# Shaping a minibinder against a Zixibacteria nucleoside 2-deoxyribosyltransferase

A tryptophan, set where a loop meets a helix, is the landmark of this site on the nucleoside 2-deoxyribosyltransferase from unclassified candidate division Zixibacteria. None of the binders here has been made or assayed, so structures and binding effects alike are predictions.

Target sequence: MKIFLGGIIQGSNVGSEICNQNYREQIKNILRKKYPDVEIFDPFEDHRHSVNYDDAQARRTFSMHLDELKSSDLMIAYLPQASLGTAIEMWEACRNGVPIVSISPLTTNWIVRFLTDKNFETIDSFEIFVIKNDLRKLFNRDQGHYRKIGEKV

Starting binder, 67 residues: SDFTEEDEDFAILMAQEGAQAVAQARGEDTSEVAKLEPTPENALAFFRENPEIYKLFLQAVDIMRAQ

Each step makes one or more swaps in the binder and is compared with the baseline, the best design so far.

## 1. What does Glu5Asp do?

Glu5, on the binder's first helix, forms a salt bridge with target Lys148. Computed binding holds steady, and the baseline stays. Aspartate keeps the bridge, so the shorter acid apparently reaches far enough.

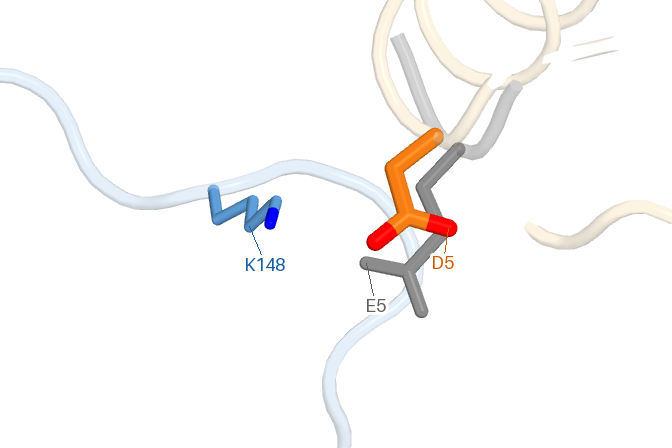
Glu5Asp beside Lys148, with the old side chain gray, the new one orange and target residues blue. Dashes in these pictures mark polar contacts in a single prediction; only those that persist from model to model count as bonds in the text.

## 2. How does Leu36Trp fare?

Leu36, in a binder loop, only grazes target Trp110. The swap leaves predicted binding about level and is set aside. The new ring does rest against Trp110, but to no evident benefit.

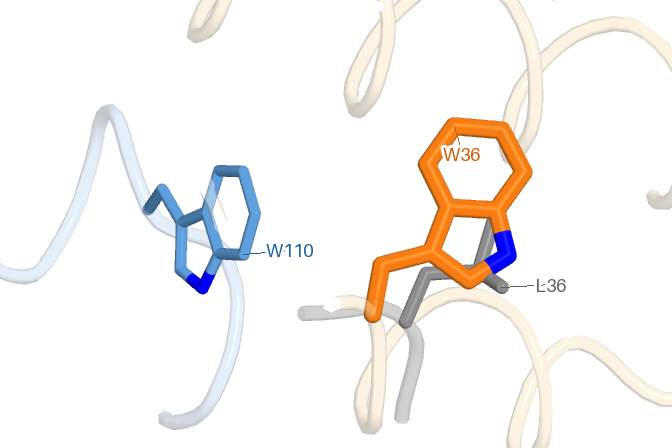
Leu36Trp near target Trp110.

## 3. What comes of Glu6Ala + Ala21Leu?

On the first helix, Glu6 lies against target Trp91 and Arg95, pairing with the arginine's charge, while Ala21 touches target Ala82. Computed binding hardly moves, and neither swap is kept. Ala6 trades Arg95 for target Tyr146, and Leu21 adds target Leu84. The bridge may be dispensable, or the changes may cancel.

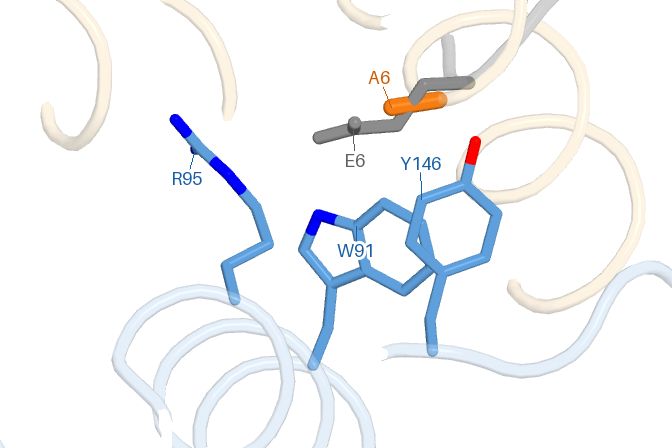
Glu6Ala with target Trp91, Arg95 and Tyr146.

## 4. What follows from Leu13Ile?

Leu13, midway along the first helix, nestles among target Trp91, Trp110, Leu115 and Ile149. The swap is predicted to strengthen binding and enters the baseline. Ile13 meets target Ile111 and Ile149, while binder Ile53 and Leu56 reach target Leu84. Branching nearer the backbone may reseat the binder, bringing its third helix into closer contact.

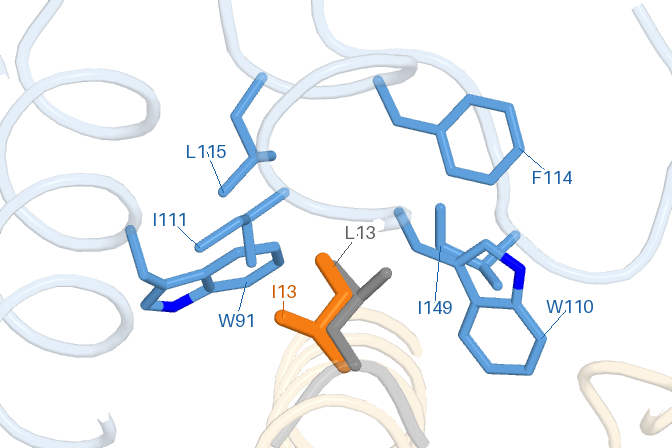
Leu13Ile among target Trp91, Trp110, Ile111, Leu115 and Ile149.

## 5. How does Gln24Ile compare?

Gln24, late in the first helix, touches target Gln81 and Ala82 and hydrogen-bonds to the latter's backbone. Computed binding goes down, so Gln24 stays. Isoleucine only brushes these residues, and its lack of a polar tip for the hydrogen bond probably explains the drop.

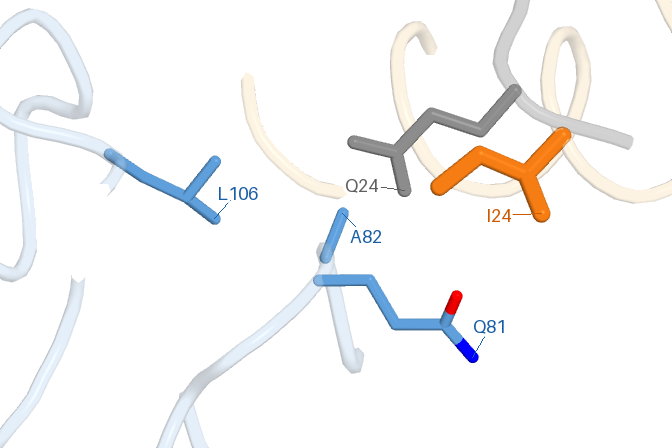
Gln24Ile beside target Gln81 and Ala82.

## 6. What happens with Glu17Gln?

Glu17 reaches from the first helix to target Ala82, Ser83, Leu84, Ala87 and Ile111, hydrogen-bonding to Asn109 and the Ser83 backbone. This variant is expected to be a weaker binder and is dropped. Glutamine keeps the backbone bond but loses Asn109 and Leu84. The two side chains are similar in shape, suggesting that the pocket prefers a charged hydrogen-bond acceptor.

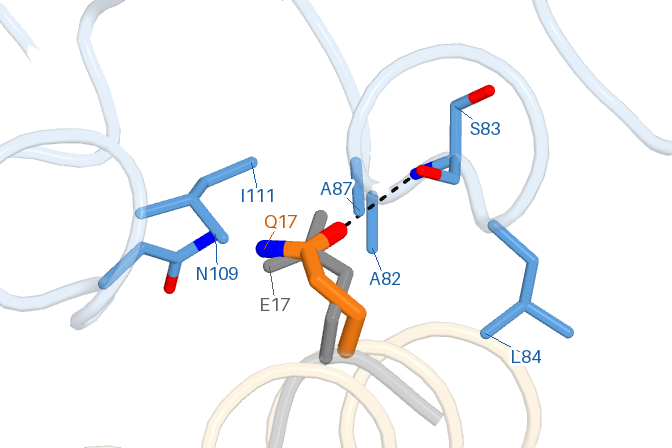
Glu17Gln with target Ala82, Ser83, Leu84, Ala87, Asn109 and Ile111.

## 7. Where does Asp7Glu lead?

Asp7, early in the first helix, has no lasting contact with the target. Computed binding goes up, and Glu7 joins the baseline. It makes no lasting contact either, and binder Gln16 loses its hydrogen bond to the target's Trp110 backbone. The contacts do not explain the gain, though glutamate's greater helix propensity might.

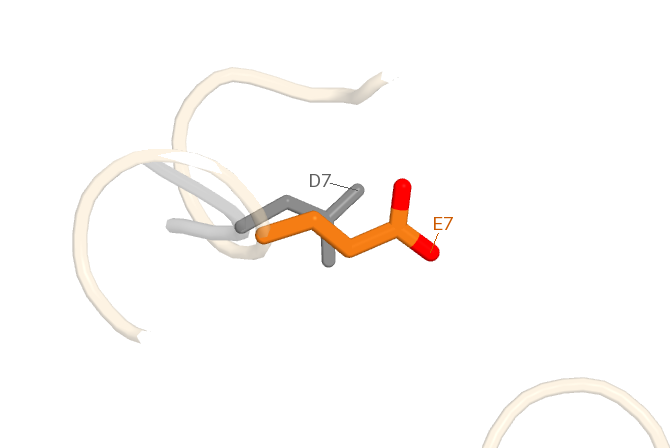
Asp7Glu, with no target residue near enough to draw.

## 8. What does Ile12Met + Ile53Leu do?

Ile12, on the first helix, sits against target Trp110 and Ile149; Ile53, on the third, meets target Leu84. The pair is predicted to weaken binding sharply and is discarded. Leu53 still meets Leu84, but Met12 keeps only Trp110, and binder Asp62 loses a salt bridge with target Arg59. The binder may shift, though neither swap can be singled out.

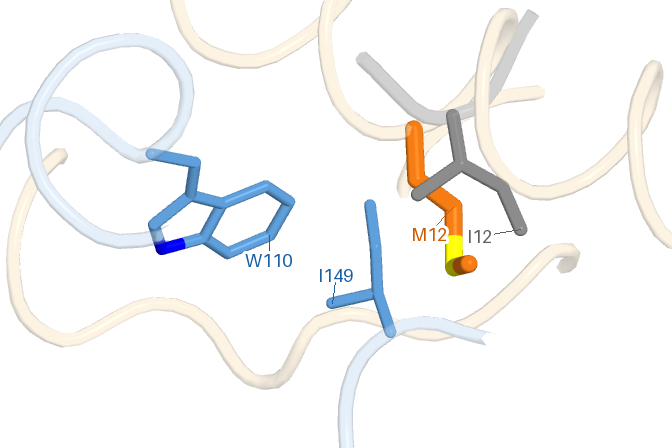
Ile12Met beside target Trp110 and Ile149.

## 9. How does Glu17Tyr fare?

Glu17 occupies the pocket between target Ser83 and Asn109, hydrogen-bonding to both. Computed binding goes down steeply, and the baseline stands. The variant cannot be placed reliably on the target; a bulky, neutral ring probably suits neither the space nor the bonding.

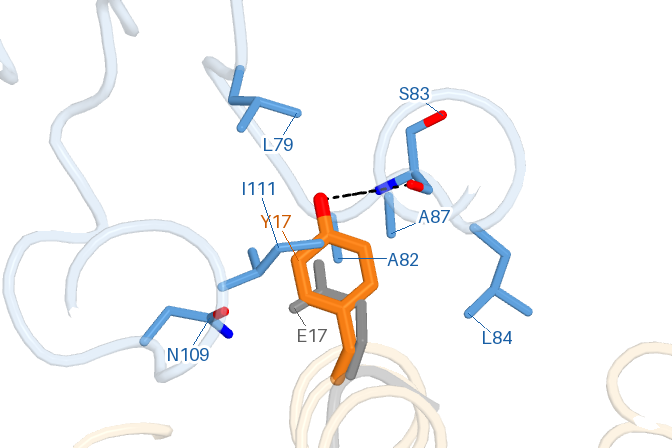
Glu17Tyr with target Ser83, Leu84, Asn109 and Ile111.

## 10. What comes of Phe10Tyr?

Phe10, on the first helix, rests on target Ile88 and Trp91. A far weaker binder is expected, so Phe10 remains. The modelled placement is too uncertain to read, but the added hydroxyl may be costly to bury against this nonpolar patch.

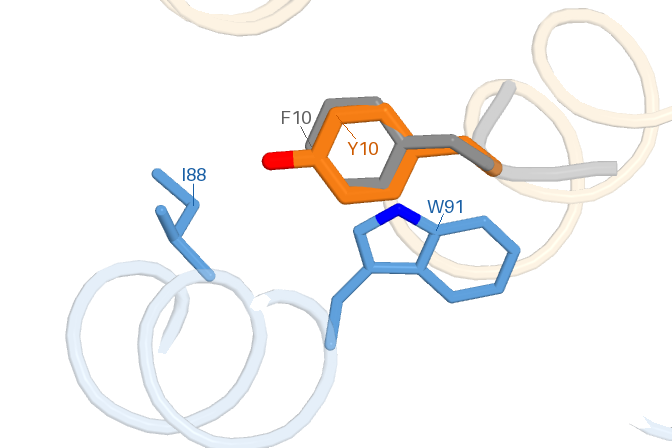
Phe10Tyr beside target Ile88 and Trp91.

## 11. What follows from Ile12Trp?

Ile12 touches target Trp110 and Ile149. The swap is predicted to weaken binding greatly and is not kept. Like methionine, tryptophan retains only Trp110, hinting that a compact, branched side chain fits here better.

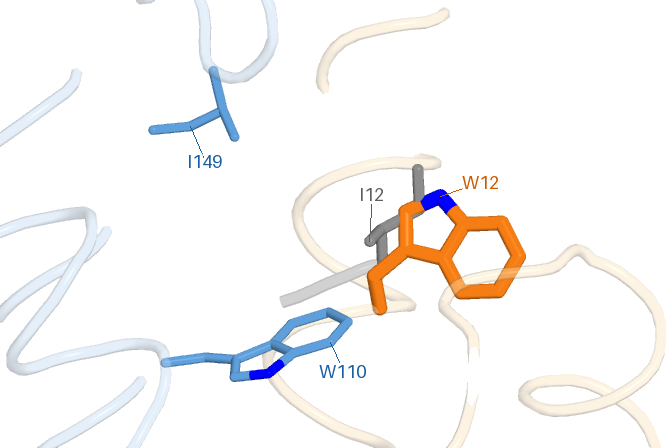
Ile12Trp near target Trp110 and Ile149.

## 12. How does Met64Pro compare?

Met64, near the end of the third helix, leans on target Trp91. Computed binding goes down heavily, leaving the baseline in place. Proline merely skims target Glu92 and Arg95, and binder Leu56 and Asp62 lose contacts too. Lacking a backbone NH, proline probably distorts the helix as well as giving up Trp91.

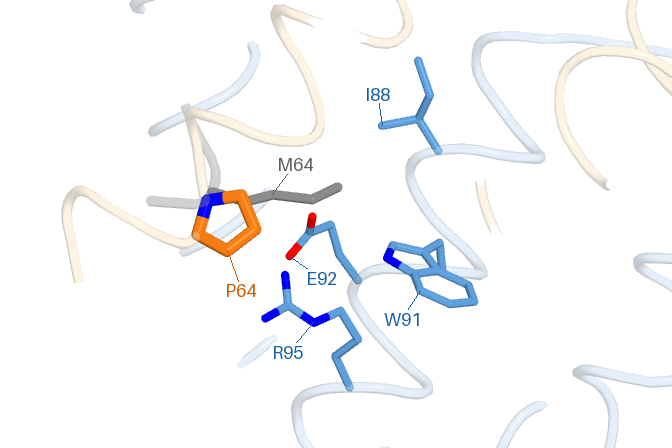
Met64Pro with target Ile88, Trp91, Glu92 and Arg95.

## 13. What happens with Gln24Glu + Ala34Phe?

Gln24 touches target Gln81 and hydrogen-bonds to the Ala82 backbone; Ala34, in a binder loop, scarcely reaches target Thr108 and Trp110. The result is expected to be a stronger binder, and both swaps enter the baseline. Glu24 preserves the backbone bond, while Phe34 spreads over target Thr108, Asn109 and Trp110. Contacts with target Lys148 and Ile149 fall away. The ring's broader coverage may help, but neither swap is tried alone.

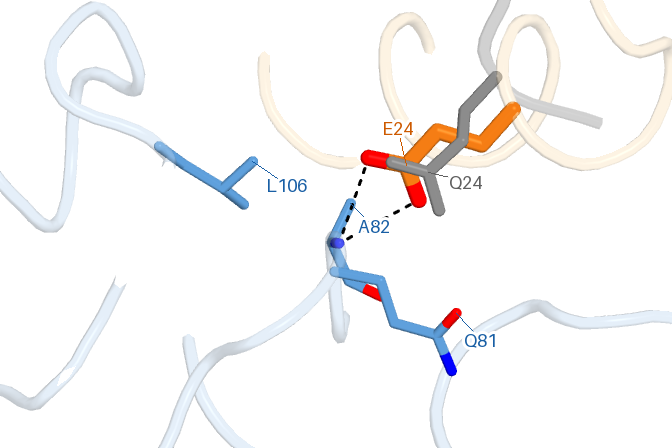
Gln24Glu beside target Gln81 and Ala82.

## 14. Where does Ile12Phe + Glu17Gln lead?

Ile12 now touches just Trp110 on the target, and Glu17 still bonds to target Ser83 and Asn109. Computed binding goes down, and the pair is dropped. Phe12 keeps Trp110, but binder Phe34 loses it and binder Gln20 lets go of Asn109. Gln17 retains both hydrogen bonds this time, yet again loses target Leu84. The missing charge may matter, although Phe12 could contribute.

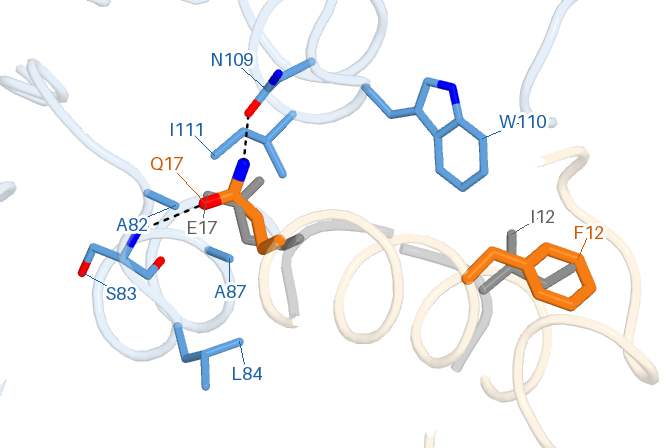
Glu17Gln and Ile12Phe with target Ser83, Leu84, Asn109 and Trp110.

## 15. What does Glu17Arg do?

Glu17 accepts hydrogen bonds from target Asn109 and the Ser83 backbone. The swap is predicted to weaken binding severely, so glutamate stays. No dependable bound arrangement emerges. Arginine is longer, positive and a hydrogen-bond donor, all probably ill suited to this pocket.

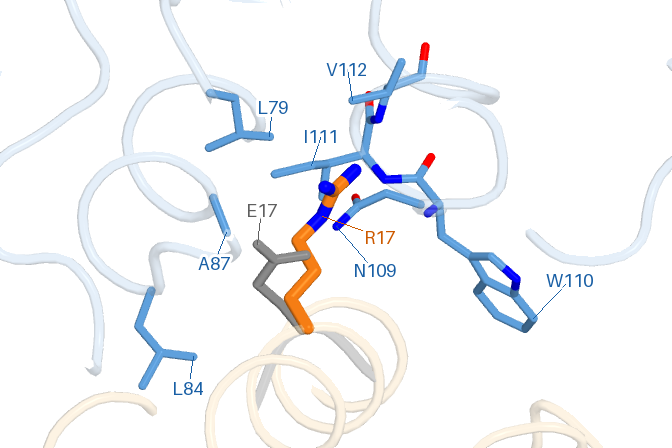
Glu17Arg laid onto the baseline's pose, near target Leu84, Ala87, Asn109 and Ile111.

## 16. How does Gln59Asp fare?

Gln59, on the third helix, makes only glancing contact with target Arg59. Computed binding is essentially unchanged, and the swap is left out. Aspartate gains a salt bridge to that arginine, perhaps offset by the cost of shedding water.

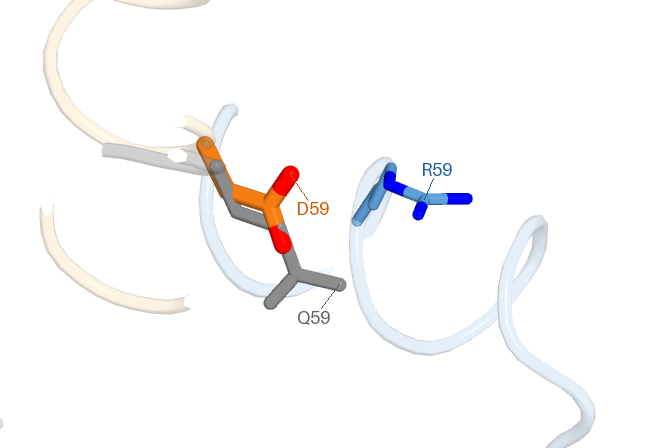
Gln59Asp beside target Arg59.

## 17. What comes of Glu6Asp?

Glu6 touches target Trp91 and forms a salt bridge with target Arg95. An equally strong binder, or nearly so, is expected, and the baseline holds. Aspartate loses the bridge and hardly reaches Trp91. Together with step 3, this suggests that the bridge adds little.

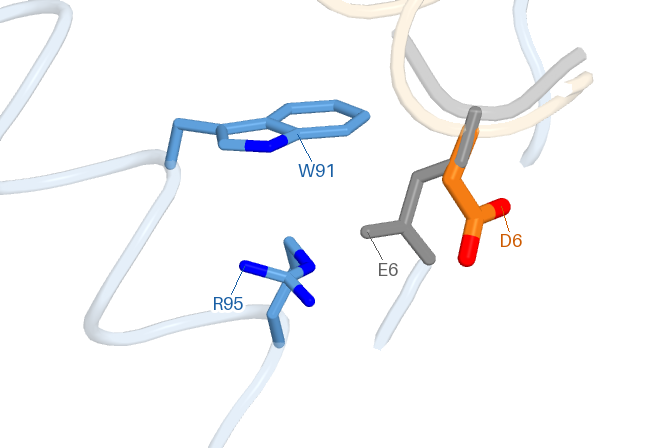
Glu6Asp near target Trp91 and Arg95.

## What does this target want from a binder?

The best design carries Asp7Glu + Leu13Ile + Gln24Glu + Ala34Phe. It is expected to be a far stronger binder than the start, and its interface is modelled with confidence.

Final binder: SDFTEEEEDFAIIMAQEGAQAVAEARGEDTSEVFKLEPTPENALAFFRENPEIYKLFLQAVDIMRAQ

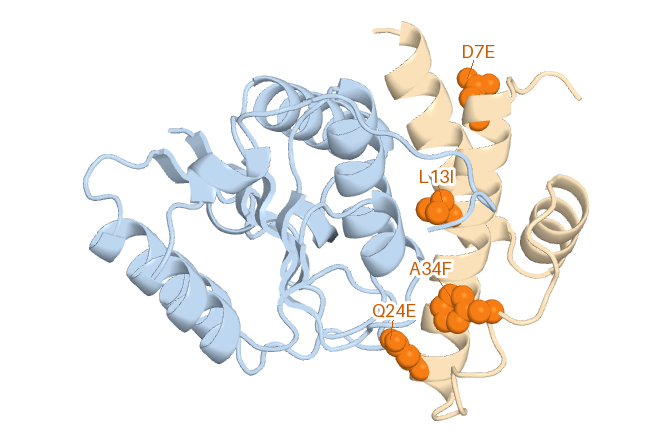
The final complex, with the target pale blue, the binder pale orange and the side chains that differ from the start as orange spheres.

The predictions favor a polar anchor flanked by well-fitted nonpolar side chains. The anchor is binder Glu17, hydrogen-bonded to target Asn109 and the Ser83 backbone. Binder position 24 appears to need a polar tip, glutamine or glutamate, for the target's Ala82 backbone.

Around target Ile88, Trp91 and Trp110, the favored binder residues are phenylalanine at 10, isoleucine at 12 and 13, and methionine in an intact helix at 64. Phe34 extends the coverage of Trp110, though its benefit is seen only alongside Glu24. Glutamate is preferred to aspartate at binder position 7, despite making no steady contact.

The predictions argue against replacing Glu17, adding a hydroxyl at 10, enlarging 12, or placing isoleucine at 24 or proline at 64. Salt bridges to target Arg59, Arg95 and Lys148 show little sign of driving computed binding.